Mutating a nanobody against a nuclear transport factor 2 family protein

A tryptophan on one of the target's strands is the landmark of this site, with leucines and phenylalanines from the starting nanobody gathered around it. The target is a nuclear transport factor 2 family protein from Actinomycetota, possibly one domain of a longer chain.

Target sequence: MGLRSLIESYNEAWNRQDLDAVASMHTDDIVFHNWTAGERVEGAGAVRAHIGRIFENWPTLRFTGRSLRIGDDFVVSEWTAHATRDGQSVEWDGIDVFPIRNGKIARKDVYSSSHAPRTDRSPRA

Starting nanobody: EVQLVESGGGVVQPGGSLRLSCAASGFLIFLFSMSWVRQAPGKGPEWVSSISGFFGDTYYADSVKGRFTISRDNSKNTLYLQMNSLRPEDTALYYCARENGRRKFEFGKSSQGTLVTVSS

Predicted structure:
């Protein structure tokens, strides 16, 4: 499976909130670090639990892909997130940086946009 | 642009309570680690409390643990600090701050803080 196909499958699993599928694509020593949120977790078991908390707390969270930029052993995914929370629809942009090792995700580094919130469905430029 | 407006300070007696607010605009508060920082007269800045982004995990300096509670209301884009059992050493100017993903605090461009005075 190529790096593009791996990350496309991973992002699709996030959008299904399929925790088993997501976790199956991680290395045993994965680091999941949301730099913007100040949330960092190490290890496949702890990362699986962490992502489960995300799905529980954010059941409407979905991502629209904007681009994938493929390196030799890494992928950068640009996306727009969509959620409804406390009766409000919100969107924001961000990127994930994915170092890849032996066909699995070794690290997920998340950076979210600091732009003002949007409340419409228009694609973000 | 990022705006952080602190309010809710005042003069209280020891043992009293205050609730500080930090109204944020220009960004979604739940995307960021948010903090309260205070500066007492003649002293350097002191970290008080933080709340992480999506989960809202909370952290406290030992000097305030058990007395202060950080919280937020994401629908109002507002951070709070509930301060109970106030002591004279809590007297300070209180600021809220955003962490920019490099573990550096960003204060509001025009932020003046909110003054808490605890005296008998």
């Amino acid at each position: 499976m190529g790096l593009r196909s791996l990350i496309e499958s991973y992002n699709e699993a996030w959008n299904r909130q399929d925790l088993d599928a997501v976790a199956s694509m991680h290395t045993d020593d994965i680091v999941f670090h949301n730099w913007t949120a100040g949330e960092r977790v190490e290890g496949a078991g702890a990362v699986r639990a962490h992502i489960g908390r995300i799905f529980e707390n954010w059941p409407t969270l979905r991502f629209t892909g904007r681009s994938l930029r493929i390196g030799d052993d890494f992928v950068v995914s640009e996306w727009t997130a969509h959620a409804t929370r406390d009766g409000q629809s919100v969107e924001w942009d961000g990127i994930d940086v994915f170092p890849i090792r032996n066909g699995k995700i070794a690290r997920k580094d998340v950076y979210s946009s600091s732009h003002a919130p949007r409340t419409d469905r228009s694609p973000r430029a | 642009e990022v705006q952080l407006v602190e309010s809710g300070g005042g003069v209280v007696q020891p043992g009293g309570s205050l609730r500080l607010s930090c109204a944020a605009s220009g960004f979604l508060i739940f995307l960021f680690s948010m903090s309260w920082v205070r500066q007492a007269p003649g002293k350097g800045p002191e970290w008080v409390s933080s709340i992480s982004g999506f989960f809202g995990d909370t952290y406290y300096a030992d000097s305030v643990k058990g007395r202060f509670t950080i919280s937020r209301d994401n629908s109002k884009n507002t951070l709070y600090l509930q301060m109970n059992s106030l002591r004279p050493e809590d007297t300070a100017l209180y600021y809220c701050a955003r962490e920019n993903g490099r573990r550096k605090f960003e204060f509001g461009k025009s932020s003046q803080g909110t003054l808490v005075t605890v005296s008998s």

All structures here are computed, and so is every verdict on whether binding rises, falls or holds; nothing is measured. Each step mutates the incumbent, the best design so far, and is compared with it. Mutations are always in the binder, and numbering runs sequentially along each chain rather than by an antibody scheme.

1. Q: What do F32Y in the first binding loop, CDR1, and R102F in CDR3 do? A: Predicted affinity increases, and this becomes the incumbent. Y32 still rests against target T36, though this model lacks the old contact with S114. F102 grazes target Y111, whereas the arginine had no steady partner. These small differences do not clearly explain the gain, and neither mutation can take the credit alone.

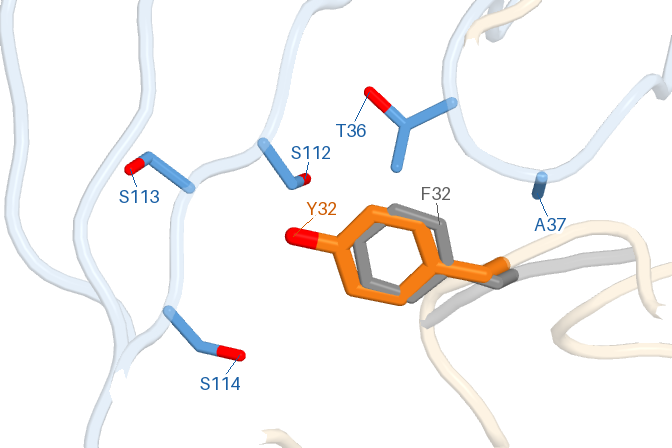
F32Y near target T36, S113 and S114, with the old side chain gray, the new one orange and target residues blue. Here and below, any dashes link polar atoms that lie close in one sampled model; a bond that most other predictions lack is treated as absent in the text.

2. Q: How do G26P and F30M, both in CDR1, fare? A: Predicted binding is about the same, so the incumbent stays. Proline, which has no backbone NH, replaces a backbone hydrogen bond to target A116 with simple packing. M30 keeps target W58 and trades W92 for V90. Binder L28 also leaves W92, while binder D57 regains its starting salt bridge to target R53, perhaps compensating.

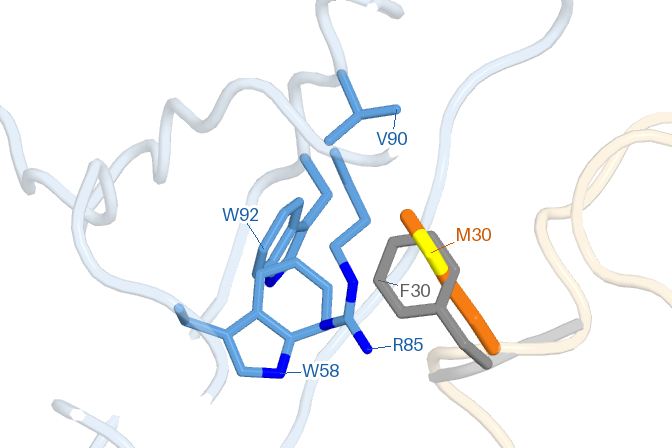
F30M beside target W58, V90 and W92.

3. Q: What about S33L in CDR1 with F54Y in CDR2? A: Predicted affinity decreases, and the pair is dropped. L33 keeps the backbone hydrogen bond to target T36 and adds contact with G38. Y54, like the phenylalanine, lies against target W58 and W92 and bonds to E39 through its backbone. The contacts leave this loss unexplained.

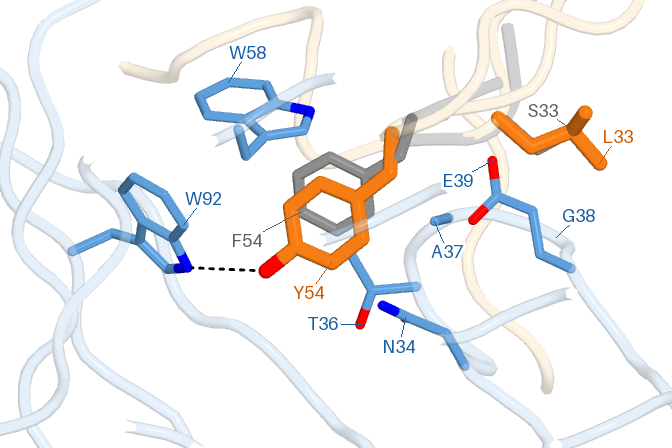
F54Y and S33L with target T36, G38, E39, W58 and W92.

4. Q: What happens when F30L and Y32V replace two CDR1 rings with branched side chains? A: The result is a predicted loss. V32 still touches target T36 and L30 still touches W58, but binder positions 28 and 30 both lose W92. Smaller side chains may cover this surface less fully, though either mutation could be responsible.

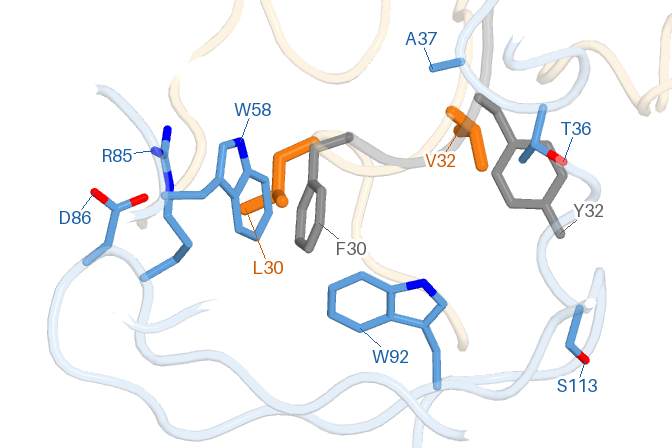
Y32V and F30L near target T36, W58 and W92.

5. Q: How does CDR2 respond to G53K and F55N? A: Predicted binding is far weaker, and the nanobody cannot be placed reliably. In the incumbent, G53 bonds backbone to backbone with target A37, while F55 lies against E39 and the helix residues H50, R53 and I54. Lysine may crowd that close approach, and asparagine offers the helix little nonpolar surface.

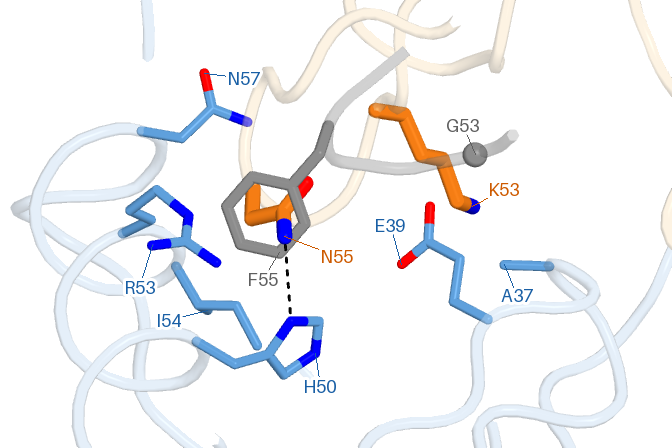
F55N and G53K with target A37, E39, H50, R53 and I54.

6. Q: What comes of S33V and F55L? A: A large predicted gain makes this the incumbent. V33 preserves the backbone bond to target T36. L55 keeps the phenylalanine's partners and adds target N57, so leucine may fit the helix better, although the two mutations are not tested separately. Elsewhere, binder F30 reaches target V90, the F54 backbone bonds to target W58, and D57 pairs with target R53 again.

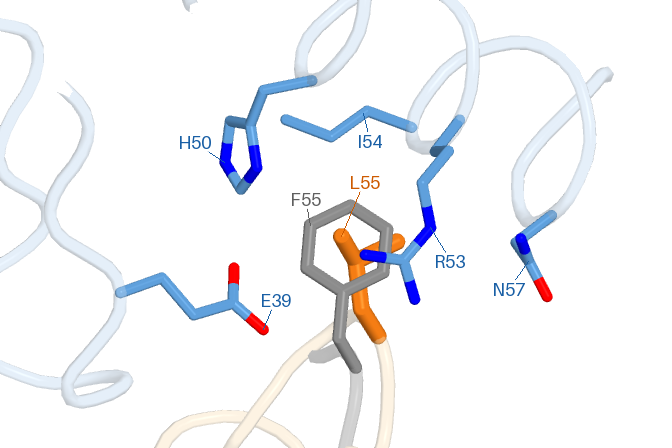
F55L among target E39, H50, R53, I54 and N57.

7. Q: Where do the neighboring mutations Y32L and V33T lead? A: Predicted affinity decreases. In the current incumbent, Y32 touches target T36 and S114 and hydrogen-bonds to the backbones of S113 and S114; leucine retains only T36. T33 bonds to the backbone of target A37 in place of T36, and binder L31 loses target S112. Together these suggest a less well seated CDR1.

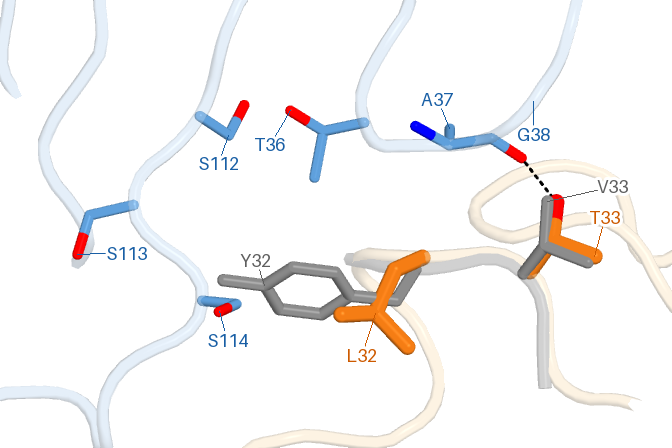
Y32L and V33T near target T36, A37, S113 and S114.

8. Q: What is the effect of L55N with R98T, at the base of CDR3? A: There is a large predicted loss. N55 makes new hydrogen bonds to target H50 and N57, but of leucine's packing partners it keeps only R53. T98 loses a faint touch on target S114, and binder L31 leaves S112. Polar groups must shed water to bond, so the new bonds may not repay the lost packing.

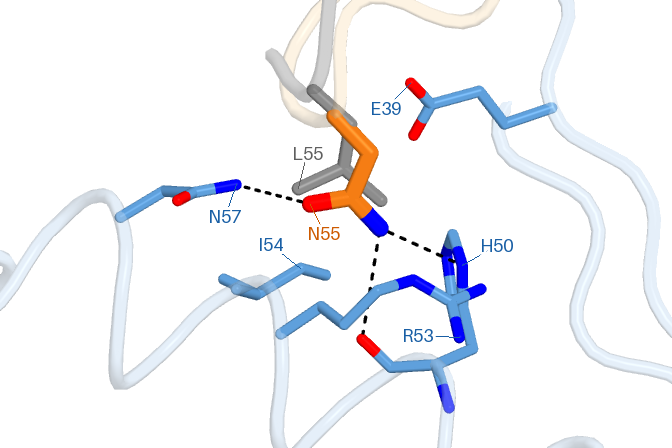
L55N beside target H50, R53, I54 and N57.

9. Q: S52T and G53A each add a methyl group to CDR2; what follows? A: Predicted affinity decreases sharply. S52's hydrogen bond to target E39 and G53's to A37 give way to glancing contacts. Binder L31 and L55 also lose their backbone bonds to A37 and E39, respectively. The added bulk seems to push the binder off this stretch of the target.

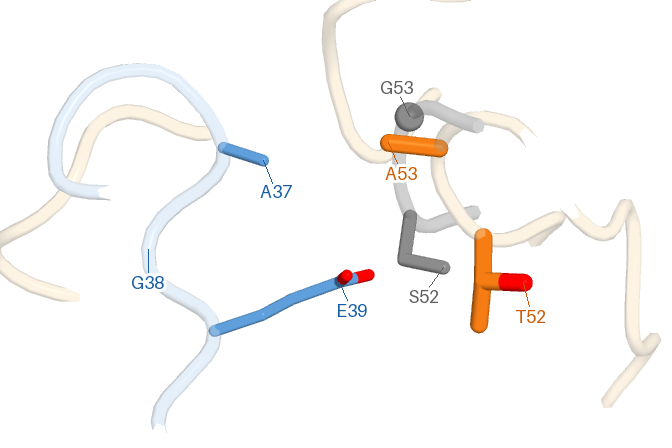
S52T and G53A facing target A37, G38 and E39.

10. Q: How does the design fare with F30L and F54L? A: Predicted affinity is essentially unchanged, and the incumbent stands. Both leucines hold target W58 but lose W92, and L30 also loses V90. Position 54 keeps its backbone bonds. Binder L31 leaves target S112, while a potentially repulsive approach between binder D73 and target D86 disappears. Neither ring appears essential, which hints that Y32V mattered in step 4.

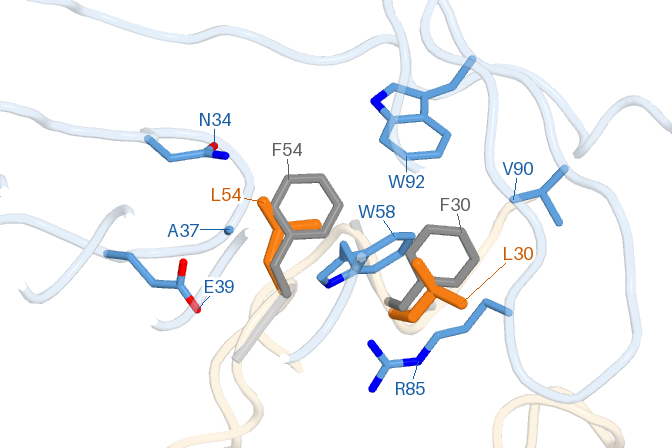
F54L and F30L around target W58, V90 and W92.

11. Q: What do L28F in CDR1 and G53R in CDR2 bring? A: Predicted binding is much weaker, with no trustworthy model of the complex. L28 normally sits against target W92 and P117, where a ring might fit differently. Arginine at the close backbone contact with target A37 is the likelier problem, given steps 5 and 9.

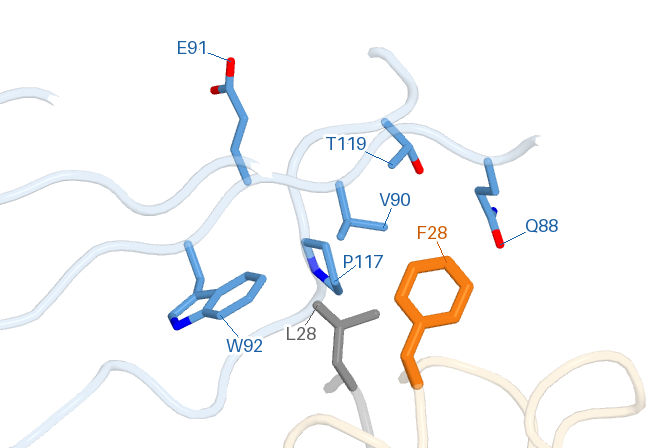
L28F near target V90, W92 and P117.

12. Q: What results from G26Y and L55D? A: A large predicted loss follows. Y26 gains a backbone bond to target A116. D55 forms a salt bridge with target R53 and a hydrogen bond with H50, but gives up the helix packing and puts negative charge beside E39. Binder D57 loses its own bridge to R53, and F54 its backbone bond to W58. The charge plausibly costs more than it earns.

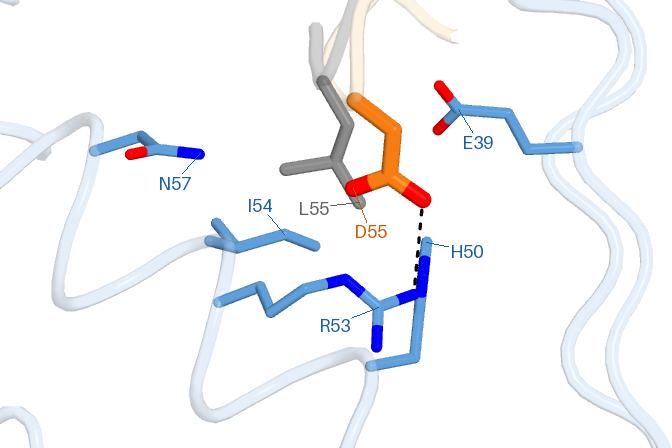
L55D with target E39, H50 and R53.

13. Q: How do the conservative mutations L55V and D57E compare with the incumbent? A: Predicted binding is weaker. The shorter valine touches target H50, R53 and I54 but no longer packs against E39 or N57. Binder L31 loses target S112, while binder S75 gains a hydrogen bond to D86. Because E57 preserves the salt bridge to R53, valine's shorter reach is the likelier cause.

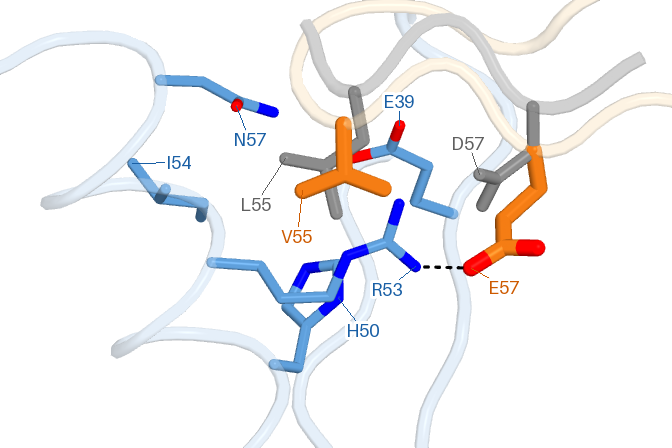
L55V and D57E beside target E39, R53, I54 and N57.

14. Q: What happens with L31I and Y32F in CDR1? A: Predicted affinity holds about level, and the incumbent remains. I31 keeps its backbone bond to target A37 and its contact with W92, but loses S112. F32 still lies against target T36 and S114 without tyrosine's hydrogen bonds, and binder F54 picks up A37. The ring at 32 seems to matter more than its hydroxyl.

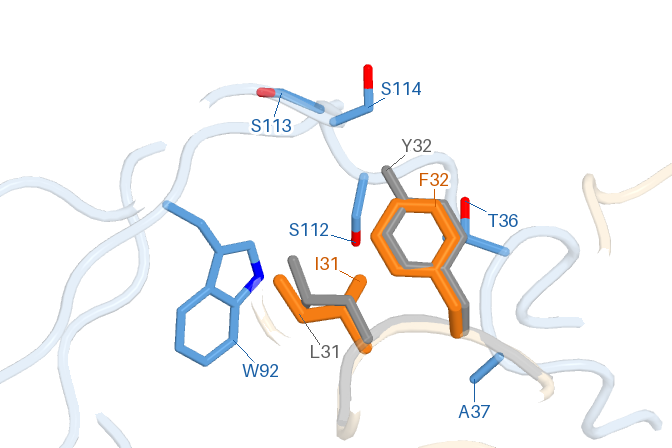
L31I and Y32F near target T36, A37, W92 and S114.

15. Q: And if Y32F is paired with V33R? A: Predicted binding barely changes, so neither is carried forward. F32 again keeps the packing and loses the hydrogen bonds. R33 maintains the backbone bond to target T36 and also touches G38. Position 33 can apparently accommodate a long side chain, perhaps because its main contact uses the backbone.

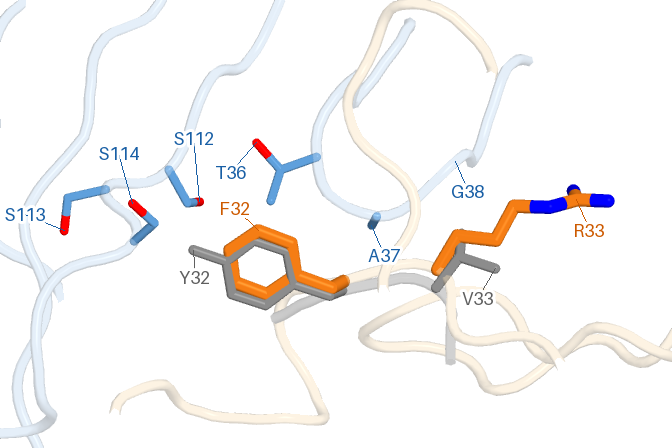
Y32F and V33R with target T36, G38 and S114.

16. Q: What do V33N and L55Y do together? A: Predicted affinity decreases greatly, and no dependable binding arrangement emerges. That leaves no way to trace V33's backbone bond to target T36 or L55's helix packing. Tyrosine may be too large and polar for the helix patch, but the asparagine could also contribute.

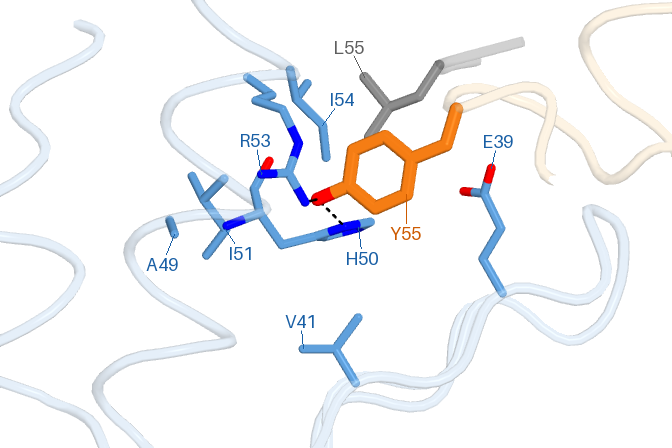
L55Y among target E39, H50, R53 and I54.

17. Q: How does L31I fare alongside G53A? A: The predicted loss is large. Both positions lose their backbone bonds to target A37, and binder S52 and L55 lose their hydrogen bonds to E39. New contacts from binder V33 to A37 and R103 to G38 do not make up for it. Since L31I is tolerated in step 14, alanine is the probable cause.

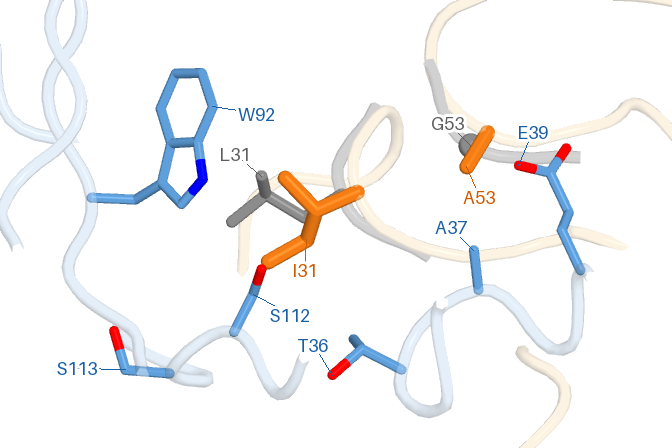
L31I and G53A near target A37, E39 and W92.

The best design overall is the incumbent from step 6, carrying F32Y, S33V, F55L and R102F. Its predicted binding is far stronger than the starting nanobody's, though its interface is modelled with only moderate confidence.

Final nanobody: EVQLVESGGGVVQPGGSLRLSCAASGFLIFLYVMSWVRQAPGKGPEWVSSISGFLGDTYYADSVKGRFTISRDNSKNTLYLQMNSLRPEDTALYYCARENGFRKFEFGKSSQGTLVTVSS

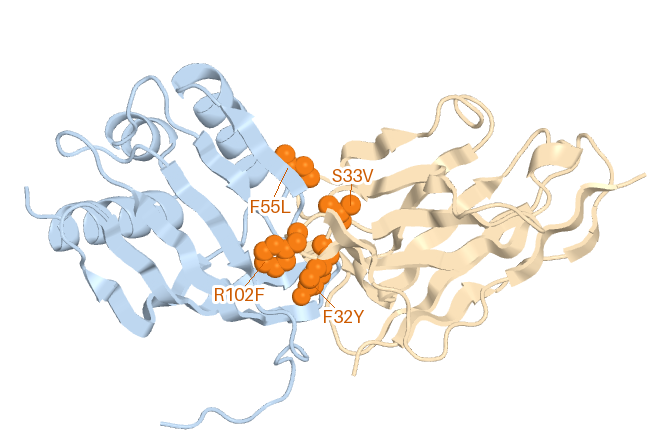
The final complex, with the target pale blue, the binder pale orange and side chains that differ from the start as orange spheres.

The predictions favor a binder that lies close against the target from T36 to E39. Binder L31, V33 and G53 bond to that stretch backbone to backbone, while S52 and the backbones of positions 54 and 55 engage E39. Glycine is the favored residue at 53: every variant with alanine, lysine or arginine there shows a large predicted loss, though each carries a second mutation. Serine is the safest choice at 52.

Against the target helix, the predictions favor leucine at binder position 55, with an acidic residue at 57 to meet target R53. Variants with valine, asparagine, aspartate or tyrosine at 55 all fare worse, even those that add hydrogen bonds or a salt bridge. At 32, they favor an aromatic ring, tyrosine or phenylalanine, over leucine or valine.

Binder positions 28, 30, 31 and 54 supply hydrophobic cover for the target's W58 and W92 patch, and leucine serves about as well as phenylalanine at 30 and 54. Position 33 accepts valine or arginine, while F102 has no steady contact in the final model. Above all, the predictions argue against adding bulk at 53 or trading the packing at 55 for polar contacts.